Designing a minibinder against an Agathobaculum Mov34/MPN/PAD-1 family protein

The target was a Mov34/MPN/PAD-1 family protein from Agathobaculum, possibly a single domain of it.

Target sequence: MYISPKVLTEIMDTIGRQKPECGGILAADQNGGIADYYFDADAGVGNATYIPSRLPIQDFVRKHWSGPALRFCGVVHSHPPCSPCVPSNVDIQMACRIMRANRMERLYLLIVQGEKCRLFCVAAHGKDELSSCIEEKIET

Starting binder sequence: MSRRRRPRPYRIRIVIFTPDGDSWLDAEVTVDERGRVRMRVSGRRITPAMIRLLRRILRELGIELQ

Predicted starting complex, target first:
């Protein structure tokens, strides 16, 4: 999965410099790579994971990601050093809710921990009534 | 995605779950420099459908189980 180096730099300059957990949202370009990022500066943090600021995010997506060039595709958030650098059950449930609400077949989760990040794709498999979360290689 | 092969060595994590989250399978797969595959699986209420999906995902990723 391609991720713009500019986006990775912005993520590390915002999320990477704050105490976990904090987060933001990601957009894909027409080639399917992650090409834009919005830091959720006003986010409340839940007990186990990042909770997106619904209204600011919806407003941002409407204003900036409603054209054909960019499409909302994912969520990025940090994990504290004591947690695994993988999505928790709460993170996966959040991803599934976002997918249903936006009629998406997949959603990317980017987990930031220290200086590293790991990318995951959550996908619906309707025929089996199952979902998957698969780690993807980050390419720049 | 389906046609891309990762350079060795690599590690991937695959989680499969029901919509309610009550049943799940978690696979951590490592492939070494020689292409040897190790897989650690844990889960709750793992079903045959989950195993079939896991095998399909591994095949699409180009990972051969020994």
């Amino acid at each position: 999965m391609y991720i713009s180096p500019k986006v990775l730099t912005e993520i590390m300059d915002t999320i990477g410099r704050q105490k976990p957990e904090c987060g933001g949202i990601l957009a894909a370009d027409q080639n399917g790579g992650i090409a834009d990022y919005y830091f959720d500066a006003d986010a409340g943090v839940g007990n186990a994971t990042y909770i997106p600021s619904r209204l600011p995010i919806q407003d941002f997506v409407r204003k900036h990601w409603s054209g054909p060039a960019l499409r909302f595709c994912g969520v990025v958030h940090s994990h504290p050093p004591c947690s695994p650098c993988v999505p928790s059950n709460v993170d996966i449930q959040m991803a599934c809710r976002i997918m249903r609400a936006n009629r998406m077949e997949r959603l990317y989760l980017l987990i930031v921990q220290g200086e590293k990040c790991r990318l995951f794709c959550v996908a619906a498999h309707g025929k089996d009534e199952l979902s998957s979360c698969i780690e993807e290689k980050i390419e720049t | 995605m389906s046609r891309r092969r990762r350079p060795r060595p690599y590690r991937i994590r695959i989680v499969i779950f029901t919509p309610d989250g009550d049943s799940w399978l978690d696979a951590e797969v490592t492939v070494d420099e020689r292409g040897r595959v190790r897989m650690r699986v844990s889960g709750r209420r793992i079903t045959p459908a989950m195993i079939r999906l896991l095998r399909r995902i591994l095949r699409e990723l180009g990972i051969e189980l020994q």

All structures and effects on binding described here were computed, not measured.

Round 1 tested p.Arg40Ile in the binder's third strand, where the arginine had no stable contact with the target. Predicted affinity was essentially unchanged, and the starting design remained the parent sequence. Isoleucine made no lasting contact either, which probably explained why the charge was dispensable.

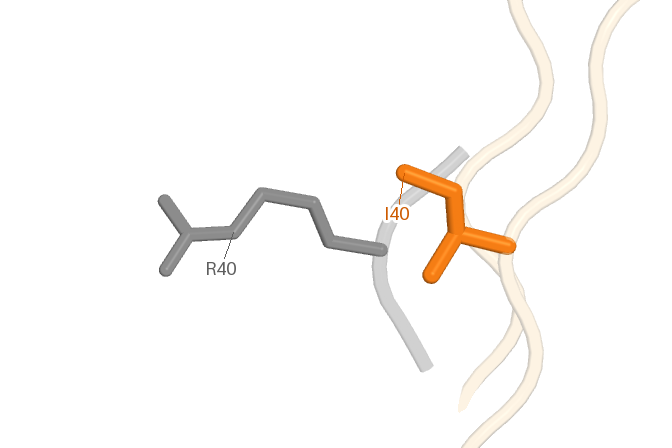
p.Arg40Ile, with no target residue near enough to draw; close-ups show the old side chain in gray, the new in orange and target residues in blue. Throughout, dashed lines are the polar contacts of just the one model drawn; a bond that most other predictions lack is treated as absent in the text.

Round 2 made p.Ile12Arg in the binder's first strand, at a residue that only grazed target Glu135. The replacement had little effect on predicted binding and was not kept. Arginine brushed target Ile134 and Glu135 but formed no salt bridge with the glutamate.

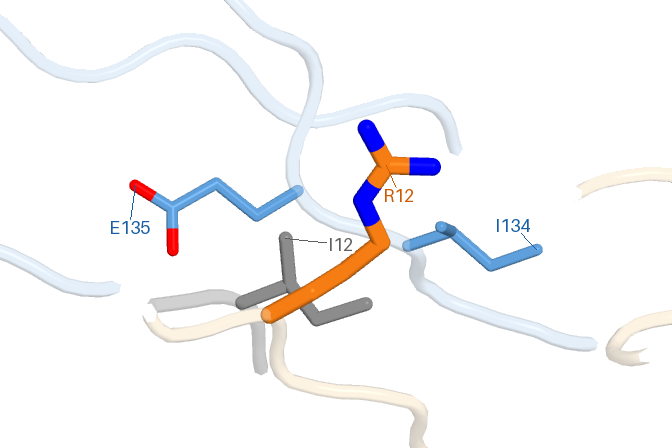
p.Ile12Arg beside target Ile134 and Glu135.

In round 3, p.Ile16Leu changed a first-strand residue that rested against target Leu130. Predicted affinity held level, so the parent sequence stood. Leucine leaned on target Ser132 instead, apparently trading one contact for another of similar worth.

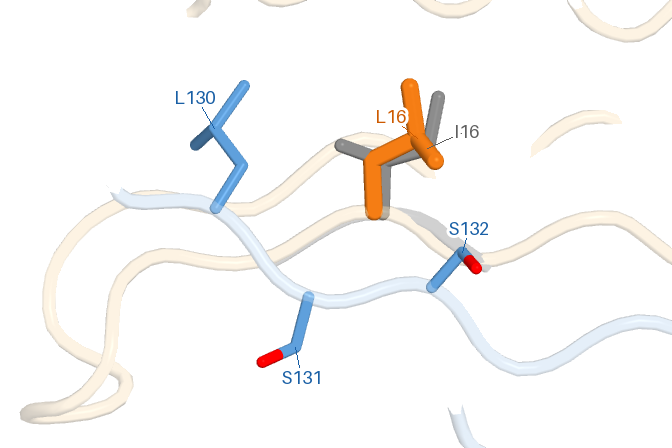
p.Ile16Leu with target Leu130, Ser131 and Ser132.

Round 4 introduced p.Ile57Tyr in the binder's helix, where isoleucine lay against target Ile134. This was predicted to destabilize the complex severely and was dropped. Tyrosine still reached Ile134, and it also touched and hydrogen-bonded to target His125 and Ser132. The added contacts did not explain the loss, though the ring may have been too bulky to sit comfortably between the helix and the target's strands.

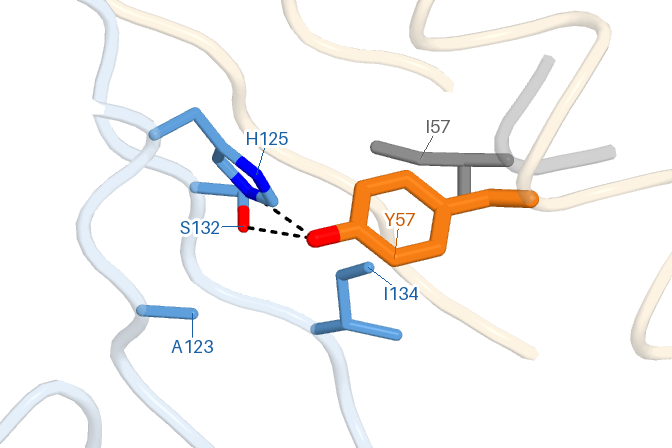
p.Ile57Tyr among target Ala123, His125, Ser132 and Ile134.

Round 5 tried p.Val15Ile at a first-strand position whose backbone paired with that of target Cys133. No appreciable change in affinity was predicted, and valine stayed. Isoleucine preserved the backbone hydrogen bonding, and its extra methyl group found no new partner.

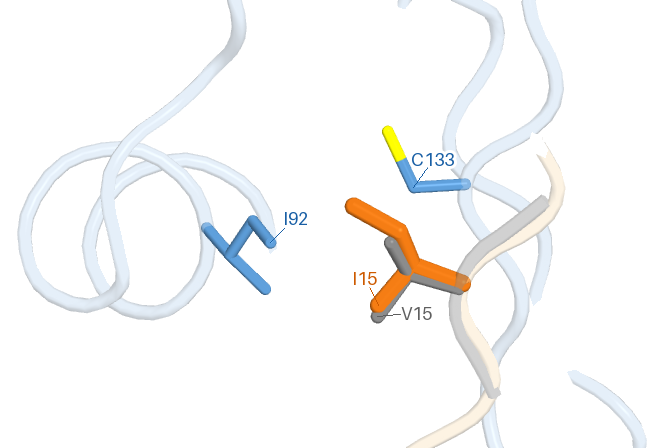
p.Val15Ile near target Ile92 and Cys133.

In round 6, p.Arg4Lys altered the binder's N-terminal loop, where arginine formed a salt bridge with target Glu139. Predicted affinity was about the same, and the replacement was set aside. Lysine had no persistent contact, suggesting that the bridge had contributed little, as is common for exposed ion pairs.

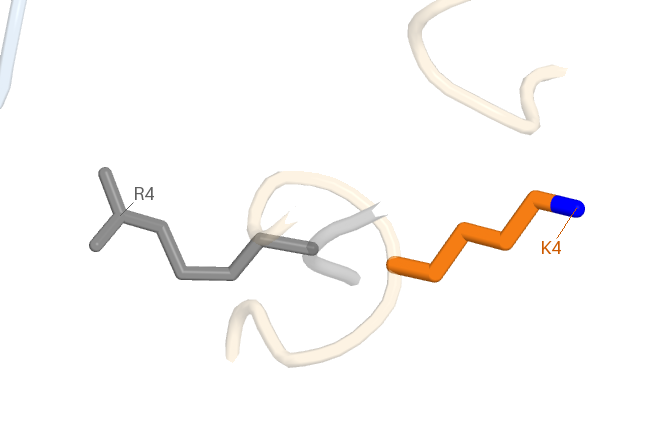
p.Arg4Lys, with the old binder overlaid on the new pose and no target residue close enough to draw.

Round 7 tested p.Phe17Leu in the first strand. The phenylalanine contacted target Ile92, Cys96, Ser131 and Ser132, and its backbone paired with Ser131. The replacement was predicted to strengthen binding and entered the parent sequence. Leucine kept the pairing and settled against Asn89 and Ile92 in a target helix. Binder Val15 now also touched Ile92, and binder Asp20 gained a backbone hydrogen bond to target Gln93. The smaller side chain may have let the strand and its following loop sit closer to that helix.

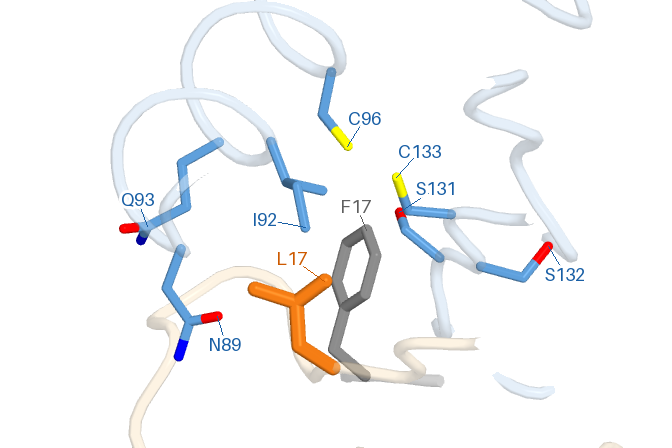
p.Phe17Leu with target Asn89, Ile92, Gln93, Cys96 and Ser131 to Cys133.

Round 8 made p.Ile14Leu, at a first-strand residue lying against target Ile134. Predicted affinity scarcely moved, leaving the parent sequence as it was. Leucine supplied the same hydrophobic contact, while binder Arg56 exchanged a hydrogen bond to target His125 for a salt bridge with target Asp128.

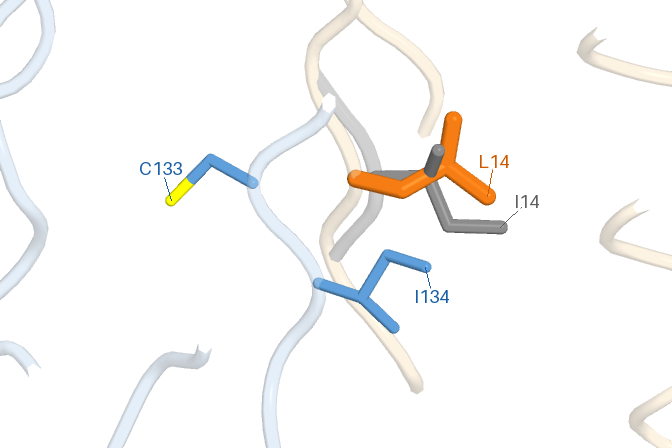
p.Ile14Leu next to target Cys133 and Ile134.

Round 9 combined p.Val15His + p.Ile57Val. Binder Val15 had touched target Ile92 and paired with Cys133, while binder Ile57 had met target Ile134. Predicted affinity rose, and both replacements were carried forward. Histidine retained the valine's contacts and added a hydrogen bond to target Asn89. Val57 still reached Ile134, and binder Arg6 lost its hydrogen bond to the backbone of target Glu135. The new polar contact or the trimmer helix residue could have helped, but neither replacement was tested alone.

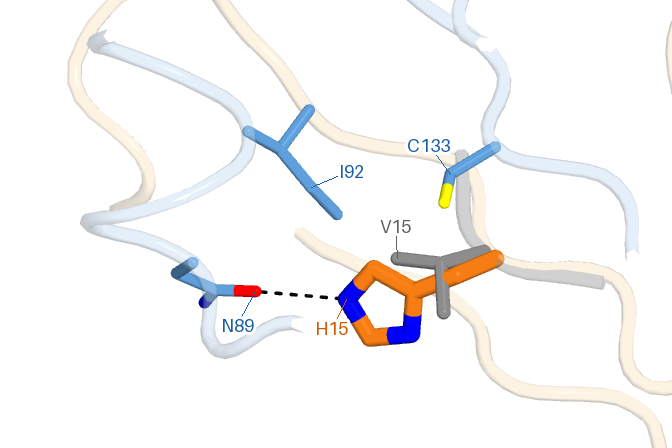
p.Val15His with target Asn89, Ile92 and Cys133.

In round 10, p.Thr18Asp changed the loop just after the first strand, where threonine only skimmed target Glu129 and Leu130. The predicted effect on binding was negligible, and threonine was retained. Aspartate stayed equally peripheral, probably too loosely engaged for its charge to matter. Binder Arg6 regained its bond to target Glu135, and binder Leu17 exchanged side-chain packing on target Ser131 for a further backbone hydrogen bond there.

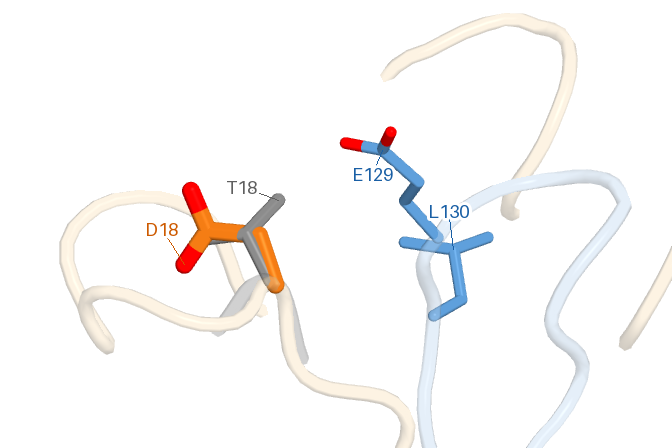
p.Thr18Asp beside target Glu129 and Leu130.

Round 11 paired p.Leu17Thr + p.Leu53Ala. Binder Leu17 had contacted target Asn89, Ile92 and Ser131, with backbone pairing to the last, and Leu53 in the binder's helix had covered target His125 and Leu130. The pair was expected to reduce affinity sharply and was discarded. Thr17 merely grazed target Glu129, and Ala53 hardly reached Leu130. The binder shifted, with its Arg13 leaving target Val86, Pro87 and Phe120 and pairing with Cys133. Shrinking both leucines probably removed the packing that held the strand in register, although their separate shares were unknown.

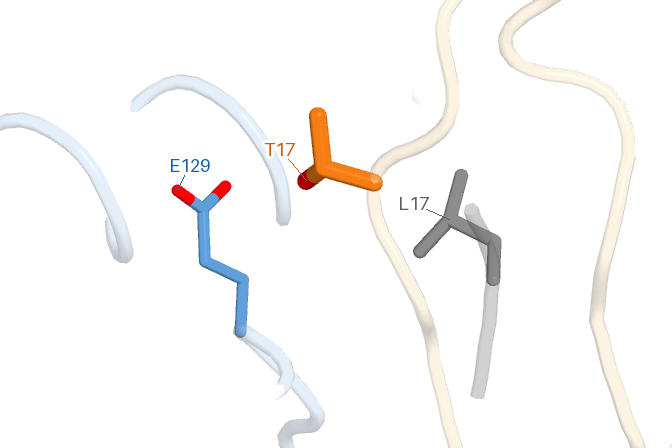
p.Leu17Thr near target Glu129, with the old binder overlaid on the new pose.

Round 12 applied p.Leu17Phe alone, to the leucine that sat against target Asn89, Ile92 and Ser131. Predicted affinity fell, so leucine stayed. Phenylalanine recovered its earlier contacts with target Cys96 and Ser132 but gave up Asn89, and binder Arg13 lost its hold on target Val86, Pro87 and Phe120. As in round 7, the ring seemed to suit the strand's placement less well, with effects beyond its own site.

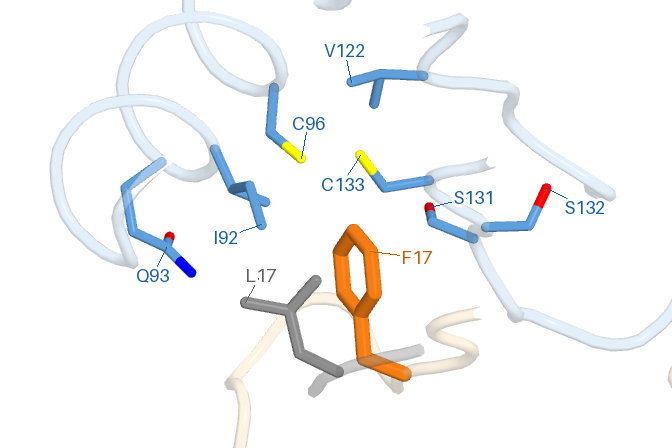
p.Leu17Phe among target Ile92, Gln93, Cys96, Val122 and Ser131 to Cys133.

Round 13 introduced p.His15Ser. The histidine hydrogen-bonded to target Asn89, touched Ile92 and paired with Cys133. Serine was predicted to stabilize the complex and joined the parent sequence. It kept only the backbone pairing, while binder Arg13 lost its bond to target Pro87 and binder Leu17 its packing against target Ser131. These losses did not account for the gain, but they suggested that the histidine's side-chain contacts had not been essential.

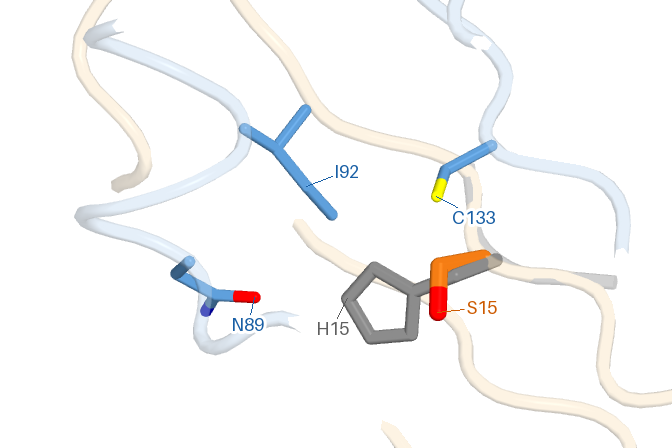
p.His15Ser with target Asn89, Ile92 and Cys133.

In round 14, p.Pro19Asn replaced a loop proline whose backbone hydrogen-bonded to target Gln93. Predicted affinity was comparable, and the parent sequence was left alone. Asparagine preserved the bond, which evidently did not depend on proline's rigid ring.

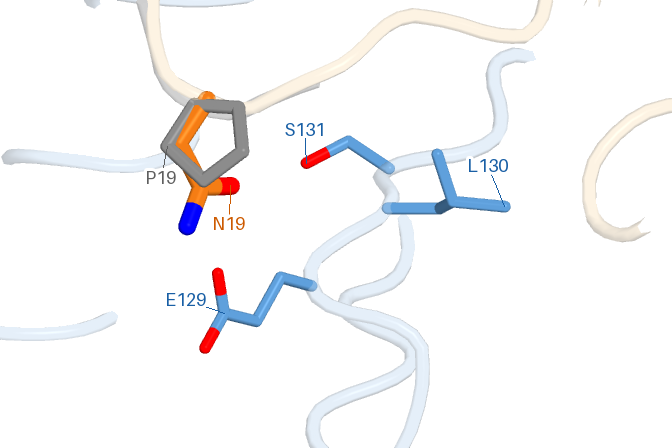
p.Pro19Asn near target Glu129, Leu130 and Ser131.

Round 15 tested p.Leu53Tyr, at the helix residue covering target His125 and Leu130. It was predicted to weaken binding and was not adopted. Tyrosine touched and hydrogen-bonded to target His125 and Ser132 but no longer contacted Leu130, and binder Pro19 came to rest on target Glu129. The polar bonds were probably poor compensation for the lost hydrophobic fit between the leucines.

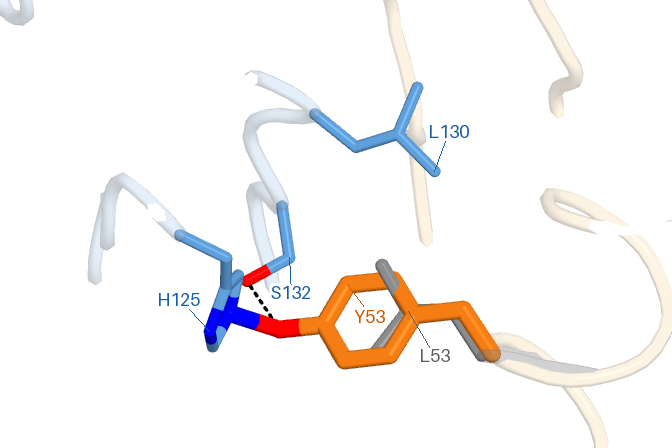
p.Leu53Tyr with target His125, Leu130 and Ser132.

Round 16 joined p.Ile16Arg + p.Leu17Phe. Binder Ile16 had lain against target Leu130, and binder Leu17 had met target Asn89 and Ile92 while pairing with Ser131. Predicted affinity was far lower, and neither replacement was kept. Arg16 still touched Leu130 and bonded to the backbone of target Asp128, while Phe17 contacted target Ile92 and Gln93 but lost the Ser131 pairing. The binder slid, so that its Arg11 paired with target Glu135 in place of Arg13. A charge at a hydrophobic site may have compounded the cost of phenylalanine, but the arginine was never tested alone.

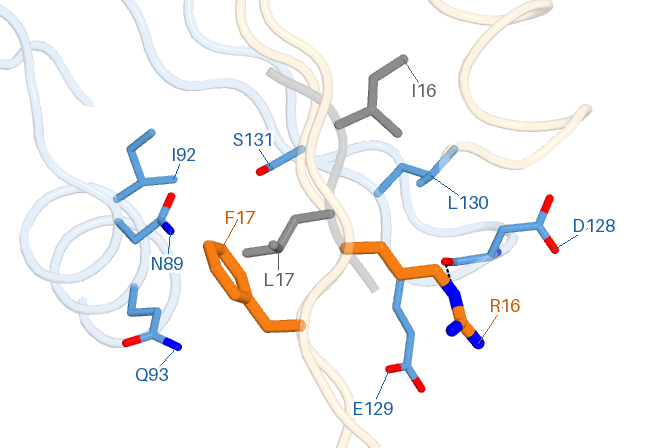
p.Ile16Arg + p.Leu17Phe with target Asn89, Ile92, Gln93 and Asp128 to Ser131, the old binder overlaid on the new pose.

Round 17 made p.Pro19Gln, again at the loop residue whose backbone bonded to target Gln93. Predicted affinity neither rose nor fell appreciably, and proline remained. Glutamine kept the bond, as asparagine had, consistent with a position that worked through its main chain.

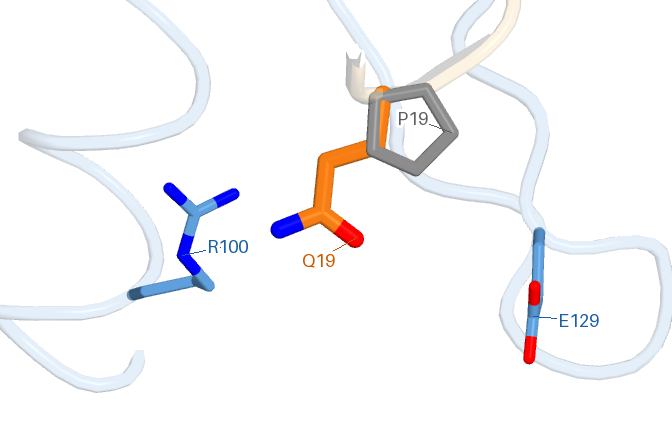
p.Pro19Gln near target Arg100 and Glu129.

Round 18 combined p.Ile14Leu + p.Leu17Phe. Binder Ile14 had touched target Ile134, and binder Leu17 had touched target Asn89 and Ile92 and paired with Ser131. Together they were predicted to weaken binding greatly and were rejected. Leu14 still met Ile134, and Phe17 kept the pairing while contacting target Ile92, Cys96, Ser131 and Ser132. Binder Arg13 lost target Phe120 and a backbone bond to Glu135, and binder Pro19 lost its bond to target Gln93. Phenylalanine was the likelier cause, given rounds 8 and 12, but those used earlier parent sequences and the larger drop here could have involved both replacements.

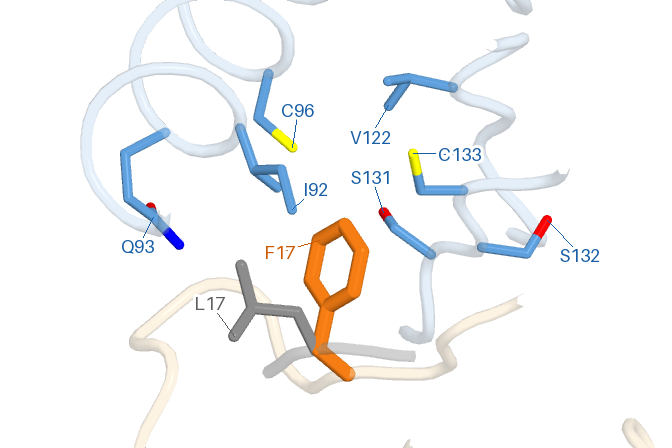
p.Leu17Phe with target Ile92, Gln93, Cys96, Val122 and Ser131 to Cys133.

The best design overall came from round 13 and carried p.Val15Ser + p.Phe17Leu + p.Ile57Val relative to the start. Its predicted affinity was much higher than that of the starting design, and its interface was modelled with confidence.

Final binder sequence: MSRRRRPRPYRIRISILTPDGDSWLDAEVTVDERGRVRMRVSGRRITPAMIRLLRRVLRELGIELQ

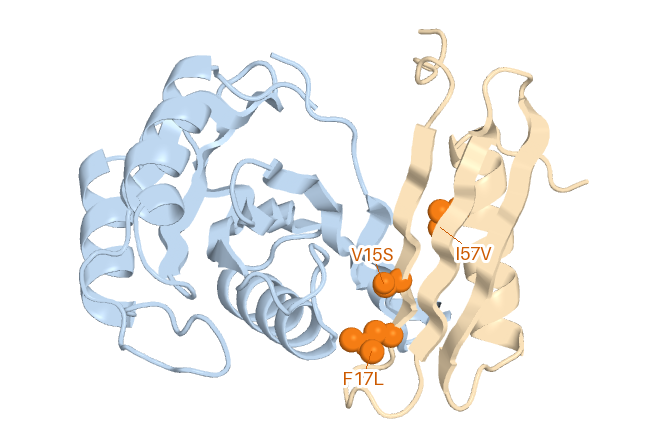
The whole final complex, with the target in pale blue, the binder in pale orange and the side chains that differ from the start as orange spheres.

The predictions favored a binder that extended the target's sheet, with binder positions 13, 15 and 17 pairing with target Glu135, Cys133 and Ser131. Leucine was preferred at binder position 17, against target Asn89 and Ile92, and a small serine served best at 15. Binder Arg13 lay across target Val86 and Phe120, contacts that were wholly or partly lost in several designs predicted to bind more weakly.

Aliphatic side chains suited the target's Leu130 and Ile134: isoleucine or leucine at binder positions 14 and 16, leucine at 53 and valine or isoleucine at 57, supported by binder Met50. At the edges, the backbone of binder residues 19 and 20 bonded to target Gln93, and binder Arg56 formed a salt bridge with target Asp128. Binder positions 4, 12, 18, 19 and 40 tolerated the replacements tried without predicted gain. The predictions argued against phenylalanine at 17, tyrosine at 53 or 57 despite its added hydrogen bonds, shrinking 17 and 53 together, and pairing arginine at 16 with phenylalanine at 17.